# Editing a nanobody against a bacterial winged helix protein

The target was a bacterial winged helix DNA-binding domain-containing protein, possibly just one domain of it.

Target sequence: MPDLNKIIHQPARLKIMAMLNAMPIDADVDFVYLRDELKMTDGNLGSHLTKLEDANYLKQKKTFVGKKPRTYIRLTSKGRSHFETHVTLLKEILG

Starting nanobody, numbered sequentially along the chain: DVQLVESGGGLVQPGGSLRLSCAASESRIKYYAMAWYRQGPGEQRELVAVINSDGGTNYADSVKGRFTISRDNAKNMVYLLMSNLRPEDTAVYYCNRGLNGPWGQGTQVTVSS

Backbone model:
Amino acid sequence: MPDLNKIIHQPARLKIMAMLNAMPIDADVDFVYLRDELKMTDGNLGSHLTKLEDANYLKQKKTFVGKKPRTYIRLTSKGRSHFETHVTLLKEILG
Amino acid sequence: DVQLVESGGGLVQPGGSLRLSCAASESRIKYYAMAWYRQGPGEQRELVAVINSDGGTNYADSVKGRFTISRDNAKNMVYLLMSNLRPEDTAVYYCNRGLNGPWGQGTQVTVSS
């Protein structure tokens, strides 16, 4: 039985990676959009994004739109490929 | 979509070796996990090996120690080196790019005495 990616195989992080993987390569995703779609709090989403960023699966870019701070999230190629591997192996387990 | 062309299959005796190749039509394969699958007669398609964009690999238990997946991103190629082949390795082998990507035509491997 193949080992599953322990960082990705967590309900919130799996959902985060799935949403980011559905975006085109190089697409930036708004933190607020991601939070609202996943129905998470700022703290909960932020904590999971930090764990994923520490693994180099995504990058966070902090900027401003007008005077308001905005955080954008982008999947790295490492994150994309590791998520795809994770789902491939998971499908093998589930038959 | 990236087009994938498998090649390198053939007829080989038990204990023999083959190297399968997967050619991609564009350089974007470096962003994706790449995998080899196989489908024997009357069987479901099964995962053989997967390789991440950074070179990490995973293998089905049935092929561990005998098969090696590799990639050459500069050439847009993925390979499967098969050693110590057995009759149960007889199958059509397919290369695939990530989740629900398109399937190639496959390449036949037949292991027979």
């Amino acid at each position: 039985m193949p080992d599953l990616n322990k960082i990705i195989h967590q309900p919130a992080r799996l959902k985060i990676m799935a949403m980011l993987n559905a975006m085109p390569i190089d697409a930036d995703v708004d933190f607020v959009y991601l939070r609202d779609e996943l129905k998470m709090t700022d703290g909960n989403l932020g904590s999971h994004l930090t764990k994923l960023e520490d693994a180099n699966y995504l990058k966070q870019k902090k900027t401003f739109v007008g005077k308001k701070p905005r955080t954008y999230i982008r999947l790295t190629s490492k994150g994309r490929s590791h998520f795809e591997t994770h789902v491939t192996l998971l499908k093998e387990i589930l038959g | 979509d990236v087009q994938l062309v498998e090649s390198g299959g053939g007829l080989v005796q038990p204990g023999g070796s083959l190297r399968l190749s997967c050619a991609a039509s564009e350089s974007r394969i470096k962003y994706y996990a790449m995998a080899w699958y196989r489908q024997g007669p009357g069987e479901q398609r099964e995962l053989v090996a997967v390789i991440n964009s950074d070179g990490g690999t995973n293998y089905a238990d049935s092929v561990k120690g005998r098969f090696t997946i590799s990639r050459d991103n500069a050439k847009n190629m993925v390979y499967l080196l098969m050693s110590n082949l057995r009759p149960e390795d007889t199958a059509v082998y397919y290369c695939n790019r990530g989740l629900n990507g398109p399937w190639g035509q496959g390449t036949q491997v037949t292991v027979s005495s």

All structures and effects on binding described here came from computational prediction, and none was measured.

## Y31K

I'd call Y31K a predicted loss for binding compared with the starting design. The binder's Y31, in CDR1, had rested against target I25 and S77, and with lysine the complex could not be modelled with confidence. A flexible, charged side chain was probably a poor cover for the greasy isoleucine.

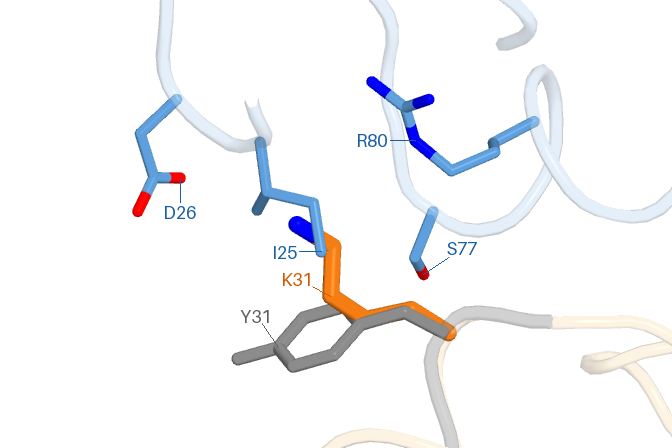
Y31K on the earlier pose near target I25, D26, S77 and R80, with the old side chain gray, the new one orange and target residues blue. Here and below, any dashes link polar atoms that lie close in one sampled model; the text counts only contacts that most of the models share.

## Y32W/S53N

In the computational screen, Y32W/S53N was predicted to weaken binding. In CDR1, Y32 had lain against target I25, R80 and E84, while S53 in CDR2 had hydrogen-bonded to target S81 through both backbone and side chain. Both replacements were larger, and no reliable pose emerged. This design alone could not separate their effects.

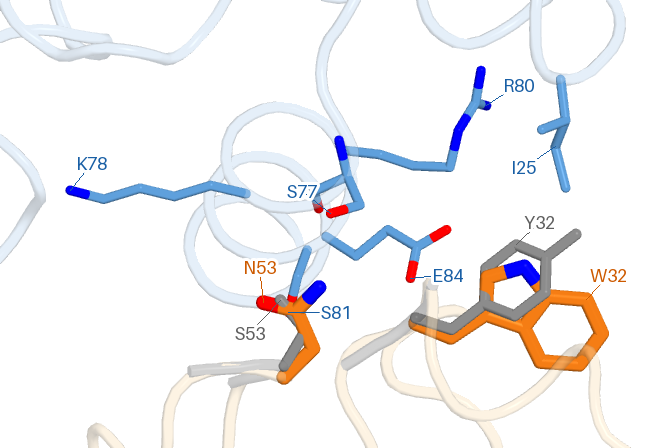
Y32W/S53N with target I25, S77, R80, S81 and E84.

## Y32W

On its own, Y32W was classed as reducing predicted affinity. The binding mode was again uncertain, so the tryptophan was enough to cause a loss without S53N. Its double ring may have been too bulky for the space among target I25, R80 and E84.

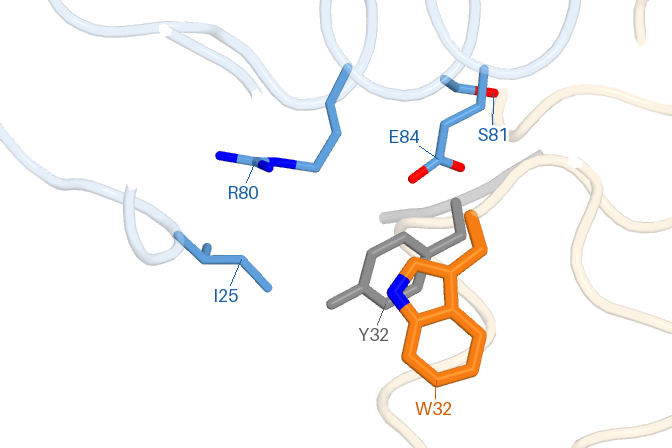
Y32W with target I25, R80, S81 and E84.

## N52D

With N52D, the binder was predicted to grip the target less well. N52, in CDR2, had touched target H82 and hydrogen-bonded to T85, but the variant had no dependable placement. Aspartate keeps asparagine's shape while trading a hydrogen-bond donor for a negative charge, and either change could have mattered.

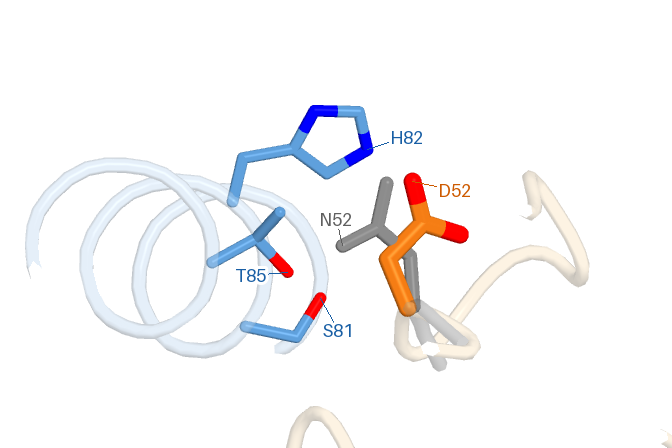
N52D on the earlier pose beside target S81, H82 and T85.

## N52E

Given N52E, the variant was expected to fall short of the best design so far, still the starting one. A longer acid also failed to give a convincing complex. Together, the two acids suggested that the spot by target H82 and T85 preferred a neutral amide.

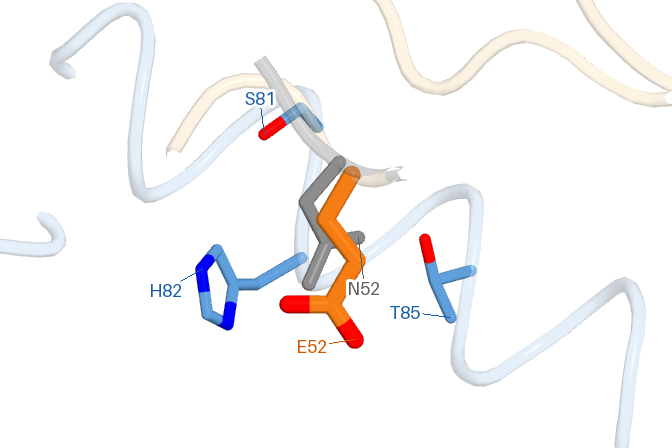
N52E on the earlier pose beside target S81, H82 and T85.

## D54A

The model suggested that D54A hindered recognition of the target. D54, in CDR2, had formed a hydrogen bond with target H82, which alanine's methyl group cannot make. The pose became uncertain, consistent with that bond helping to anchor the loop.

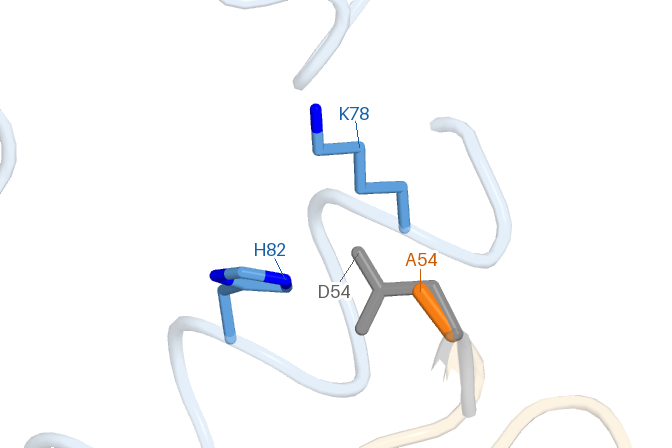
D54A on the earlier pose near target K78 and H82.

## Y32D

I'd count Y32D as a predicted setback for binding, and it left no trustworthy pose. Aspartate removed the ring that had lain against target I25, R80 and E84. It also brought a negative charge near E84, which may have outweighed any attraction to R80.

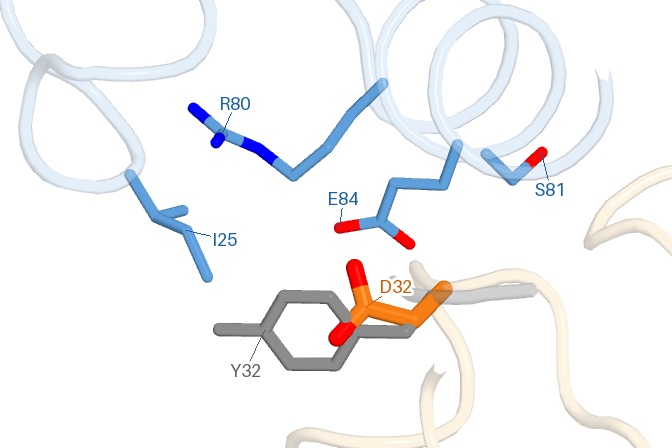
Y32D on the earlier pose near target I25, R80 and E84.

## S53T

The screen predicted that S53T would strengthen binding. Threonine kept the backbone hydrogen bond to target S81, while its side chain now pressed against that residue instead of bonding to it. The binder's A33 also stopped packing against target E84. The extra methyl group probably gave a snugger fit on the helix, and this became the best design so far.

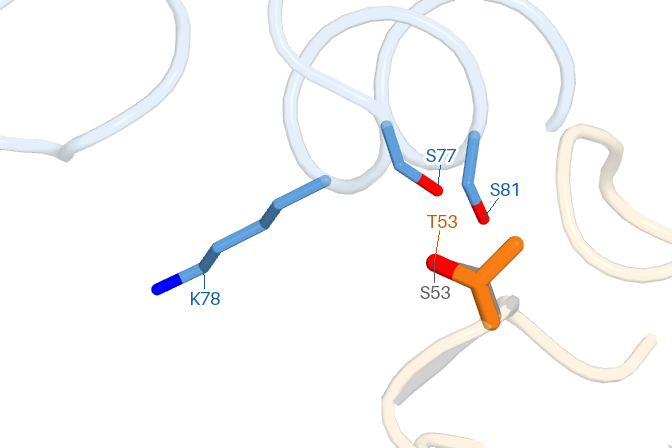
S53T with target S77, K78 and S81.

## G56D

Added to S53T, G56D was classed as enhancing predicted affinity. The CDR2 glycine had made no consistent contact, whereas aspartate reached target H82. It plausibly helped by extending the polar surface that the binder's N52 and D54 already presented to this histidine. The edit was carried forward.

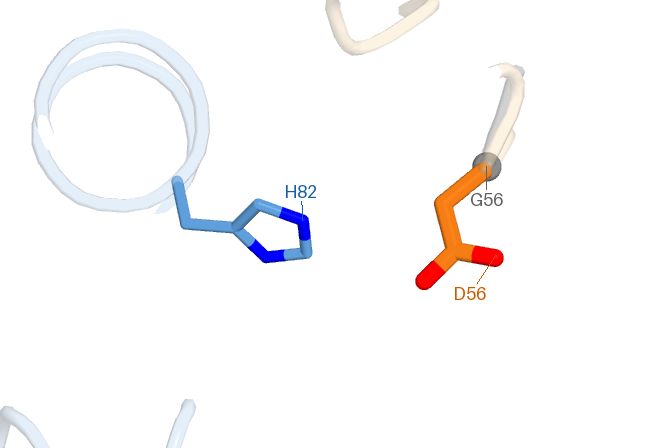
G56D beside target H82.

## A33S/N52G

With A33S/N52G, the binder's predicted grip was far worse. A33, in CDR1, had sat against target S81 with its backbone hydrogen-bonded to E84. N52 had been bonded to target S81 and T85 and in contact with H82. Glycine removed that side chain and serine made a close contact more polar, but either edit could have caused the unresolved pose.

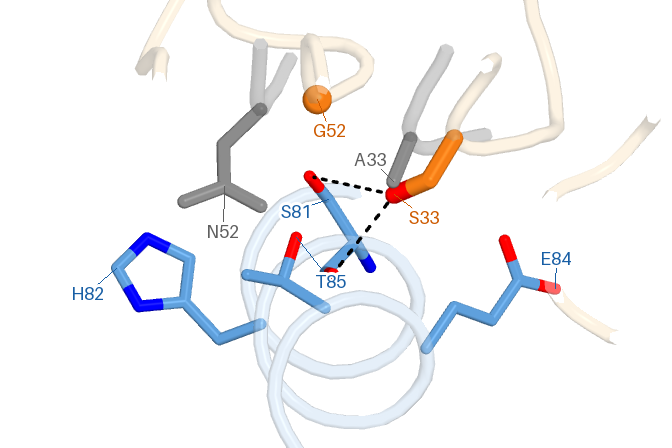
A33S/N52G with target S81, H82, E84 and T85.

## Y32H

Given Y32H, the variant was expected to surpass the best design so far by a wide margin. Tyrosine had only packed against target I25, R80 and E84, while histidine both packed against E84 and hydrogen-bonded to it. Nearby, the binder's T53 gained a hydrogen bond to target S81 as N52 lost one. A compact ring with a well-placed donor seemed to suit the glutamate, and Y32H joined S53T/G56D.

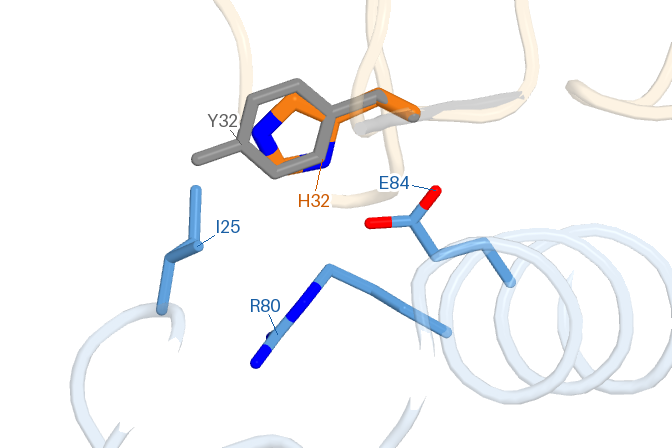
Y32H with target I25, R80 and E84.

## A33E

The model suggested that A33E severely hindered recognition. Alanine had fitted against target S81, with its backbone bonded to E84, and glutamate yielded no credible arrangement. A long acid probably crowded this close approach to the helix and may also have been repelled by E84.

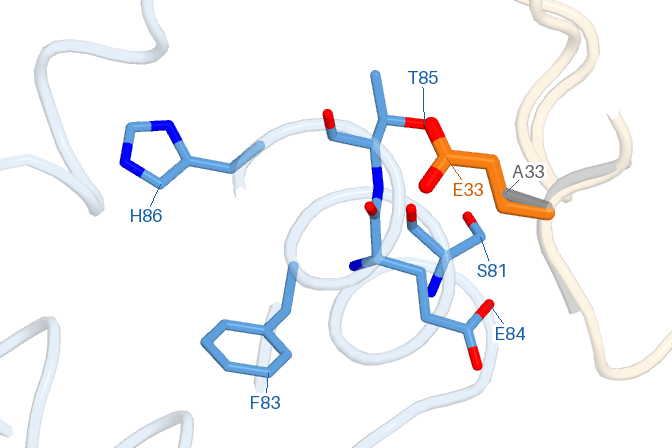
A33E on the earlier pose near target S81, E84 and T85.

## H32K

I'd call H32K a large predicted loss for binding. Lysine might in principle have paired with target E84, histidine's hydrogen-bond partner, but the complex could not be placed reliably. Positive charge was apparently no substitute for the ring's geometry, and target R80 nearby may have opposed it.

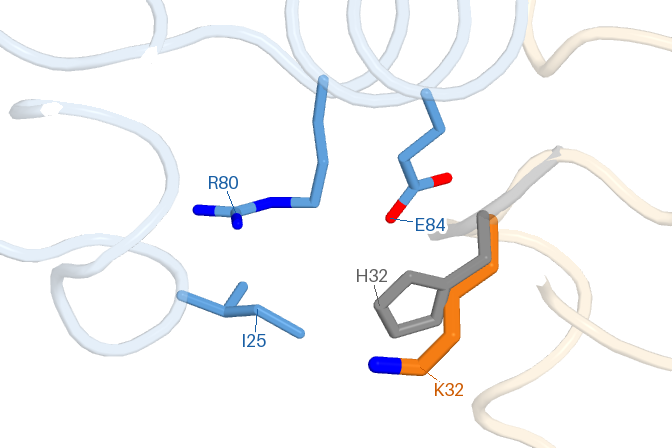
H32K on the earlier pose near target I25, R80 and E84.

## Y31L

In the screen, Y31L was predicted to leave binding about unchanged. Leucine lay against target I25 as tyrosine had, and the binder's T53 picked up a contact with target S77. Taken with Y31K, this suggested that position 31 needed a hydrophobic surface but not necessarily a ring. Y31 was retained.

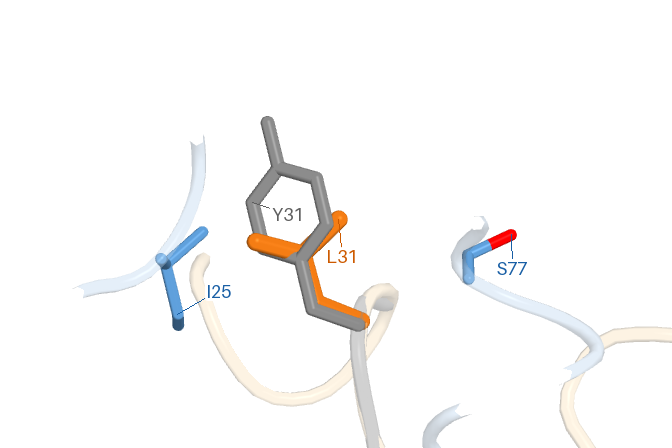
Y31L with target I25 and S77.

## H32N/T53S

H32N/T53S was classed as sharply reducing predicted affinity. Asparagine preserved both the contact and the hydrogen bond with target E84. Serine kept threonine's hydrogen bonds to target S77 and S81 but no longer packed against S81. That loss fitted the earlier benefit of S53T, though the contacts hardly explained so large a drop, and removing the histidine ring may have contributed.

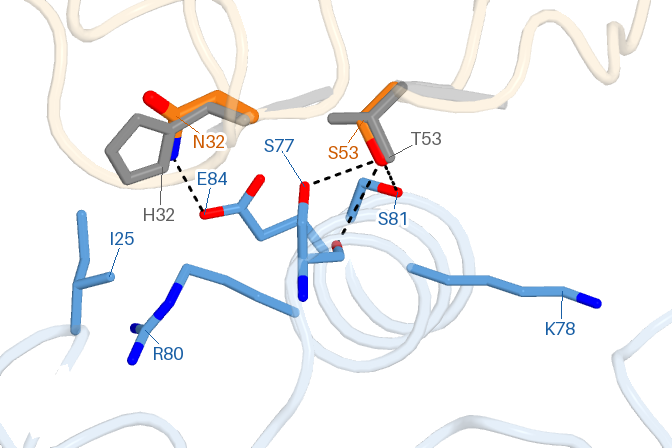
H32N/T53S with target S77, R80, S81 and E84.

## K30N/N58Y

With K30N/N58Y, the binder was predicted to hold the target better. Position 30, in CDR1, only grazed target S77 before and after. In CDR2, N58 had touched target L89, and tyrosine covered both L89 and P2. The binder's N52 also regained its bond to target S81, and T53 gained packing against S77.

An aromatic ring across two nonpolar residues was a plausible source of the gain, but neither edit was tried alone. Both were carried forward.

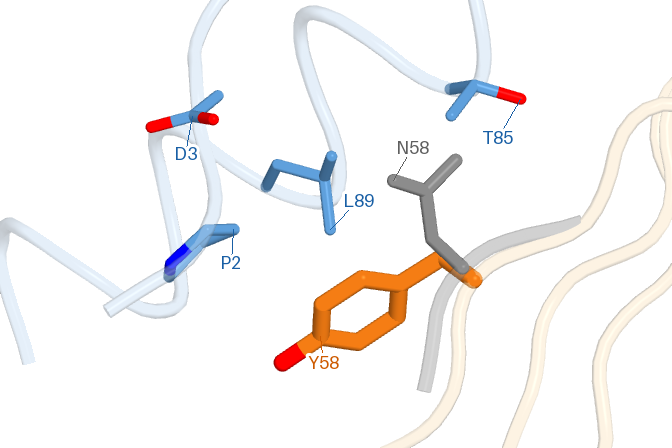
N58Y with target P2, D3, T85 and L89.

## V50Q/Y58G

Given V50Q/Y58G, the variant was expected to fall far short of the best design so far. V50, in CDR2, had rested on target T85, and Y58 on P2 and L89. The pair swapped one nonpolar contact for a longer polar side chain and deleted the other. No well-defined complex remained, and the loss could not be assigned to either edit.

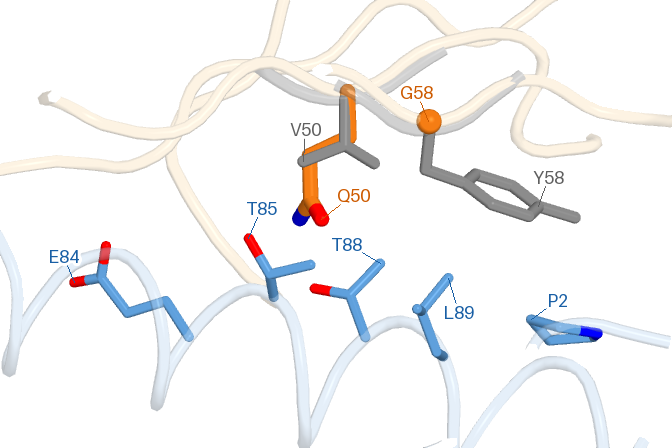
V50Q/Y58G on the earlier pose near target P2, T85, T88 and L89.

## D54N

The model suggested that D54N greatly impaired recognition. Aspartate had packed against target K78 and H82 and hydrogen-bonded to H82, whereas asparagine only brushed them. The binder's D56 also lost contact with H82, and N52 lost its bond to target S81. As with D54A, the likely cause was removal of a carboxylate suited to the neighboring lysine and histidine.

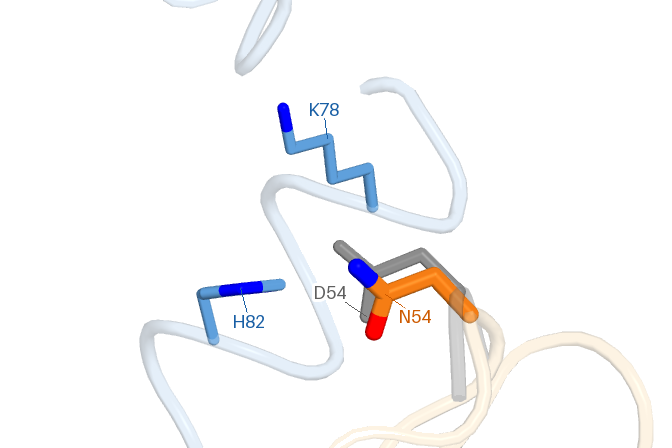
D54N with target K78 and H82.

## Y58N/L99K

I'd call Y58N/L99K a major predicted loss, and the binder docked differently. Y58 had covered target P2 and L89, but asparagine merely skimmed target D26. L99, in CDR3, had lain against target E84 and V87. Lysine instead met target A22, with a hydrogen bond between their backbones, and sat near the like-charged R80. Giving up two hydrophobic contacts may have unseated the binder, though their shares were unknown.

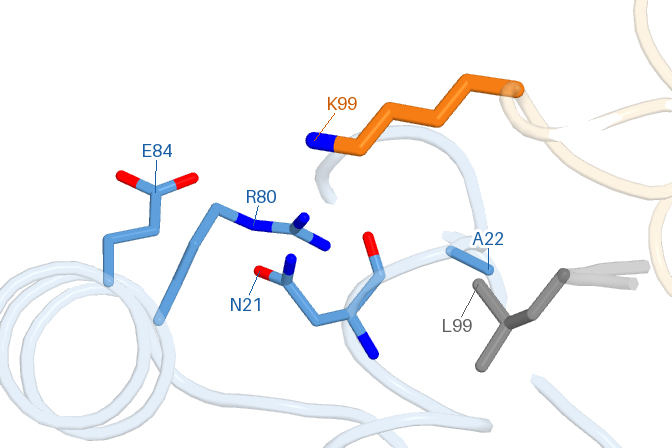
L99K with target N21, A22, R80 and E84, with the old binder laid onto the new pose.

## What the predictions favored

The best design overall carried K30N/Y32H/S53T/G56D/N58Y. It was predicted to bind far better than the start, with a confidently modelled interface.

Final sequence: DVQLVESGGGLVQPGGSLRLSCAASESRINYHAMAWYRQGPGEQRELVAVINTDGDTYYADSVKGRFTISRDNAKNMVYLLMSNLRPEDTAVYYCNRGLNGPWGQGTQVTVSS

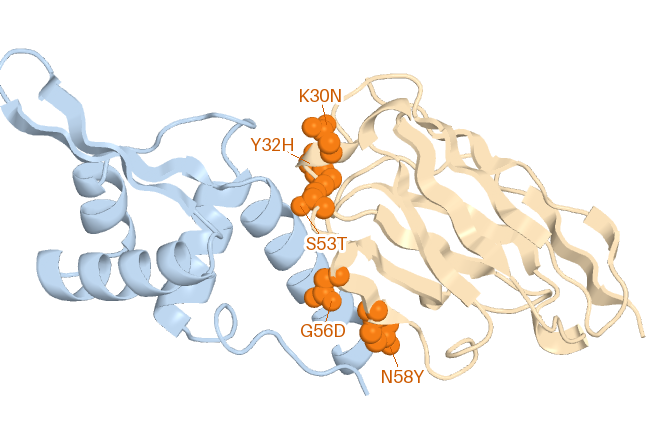
The whole final complex, with the target pale blue, the binder pale orange and side chains that differ from the start as orange spheres.

The predictions favored a binder that met the target's helix from S77 to E92 with compact, precisely placed polar groups. Target E84 was best served by histidine at binder position 32 and the backbone of a small A33. Target S77 and S81 favored T53, which offered both hydrogen bonds and packing. Around target H82, the preferred set was a neutral N52, also bonded to S81 and T85, and acidic D54 and D56.

Nonpolar contacts surrounded this center. Binder position 31 accepted tyrosine or leucine against target I25. V50 rested on target T85, Y58 on P2 and L89, and L99 on E84 and V87, although these three were only changed in paired edits. The binder's R28, against target I25, and framework L47, against T88 and E92, were never varied.

The predictions argued against lysine at binder position 31, against tryptophan, aspartate or lysine at 32, against acids at 33 or 52, and against removing the carboxylate at 54.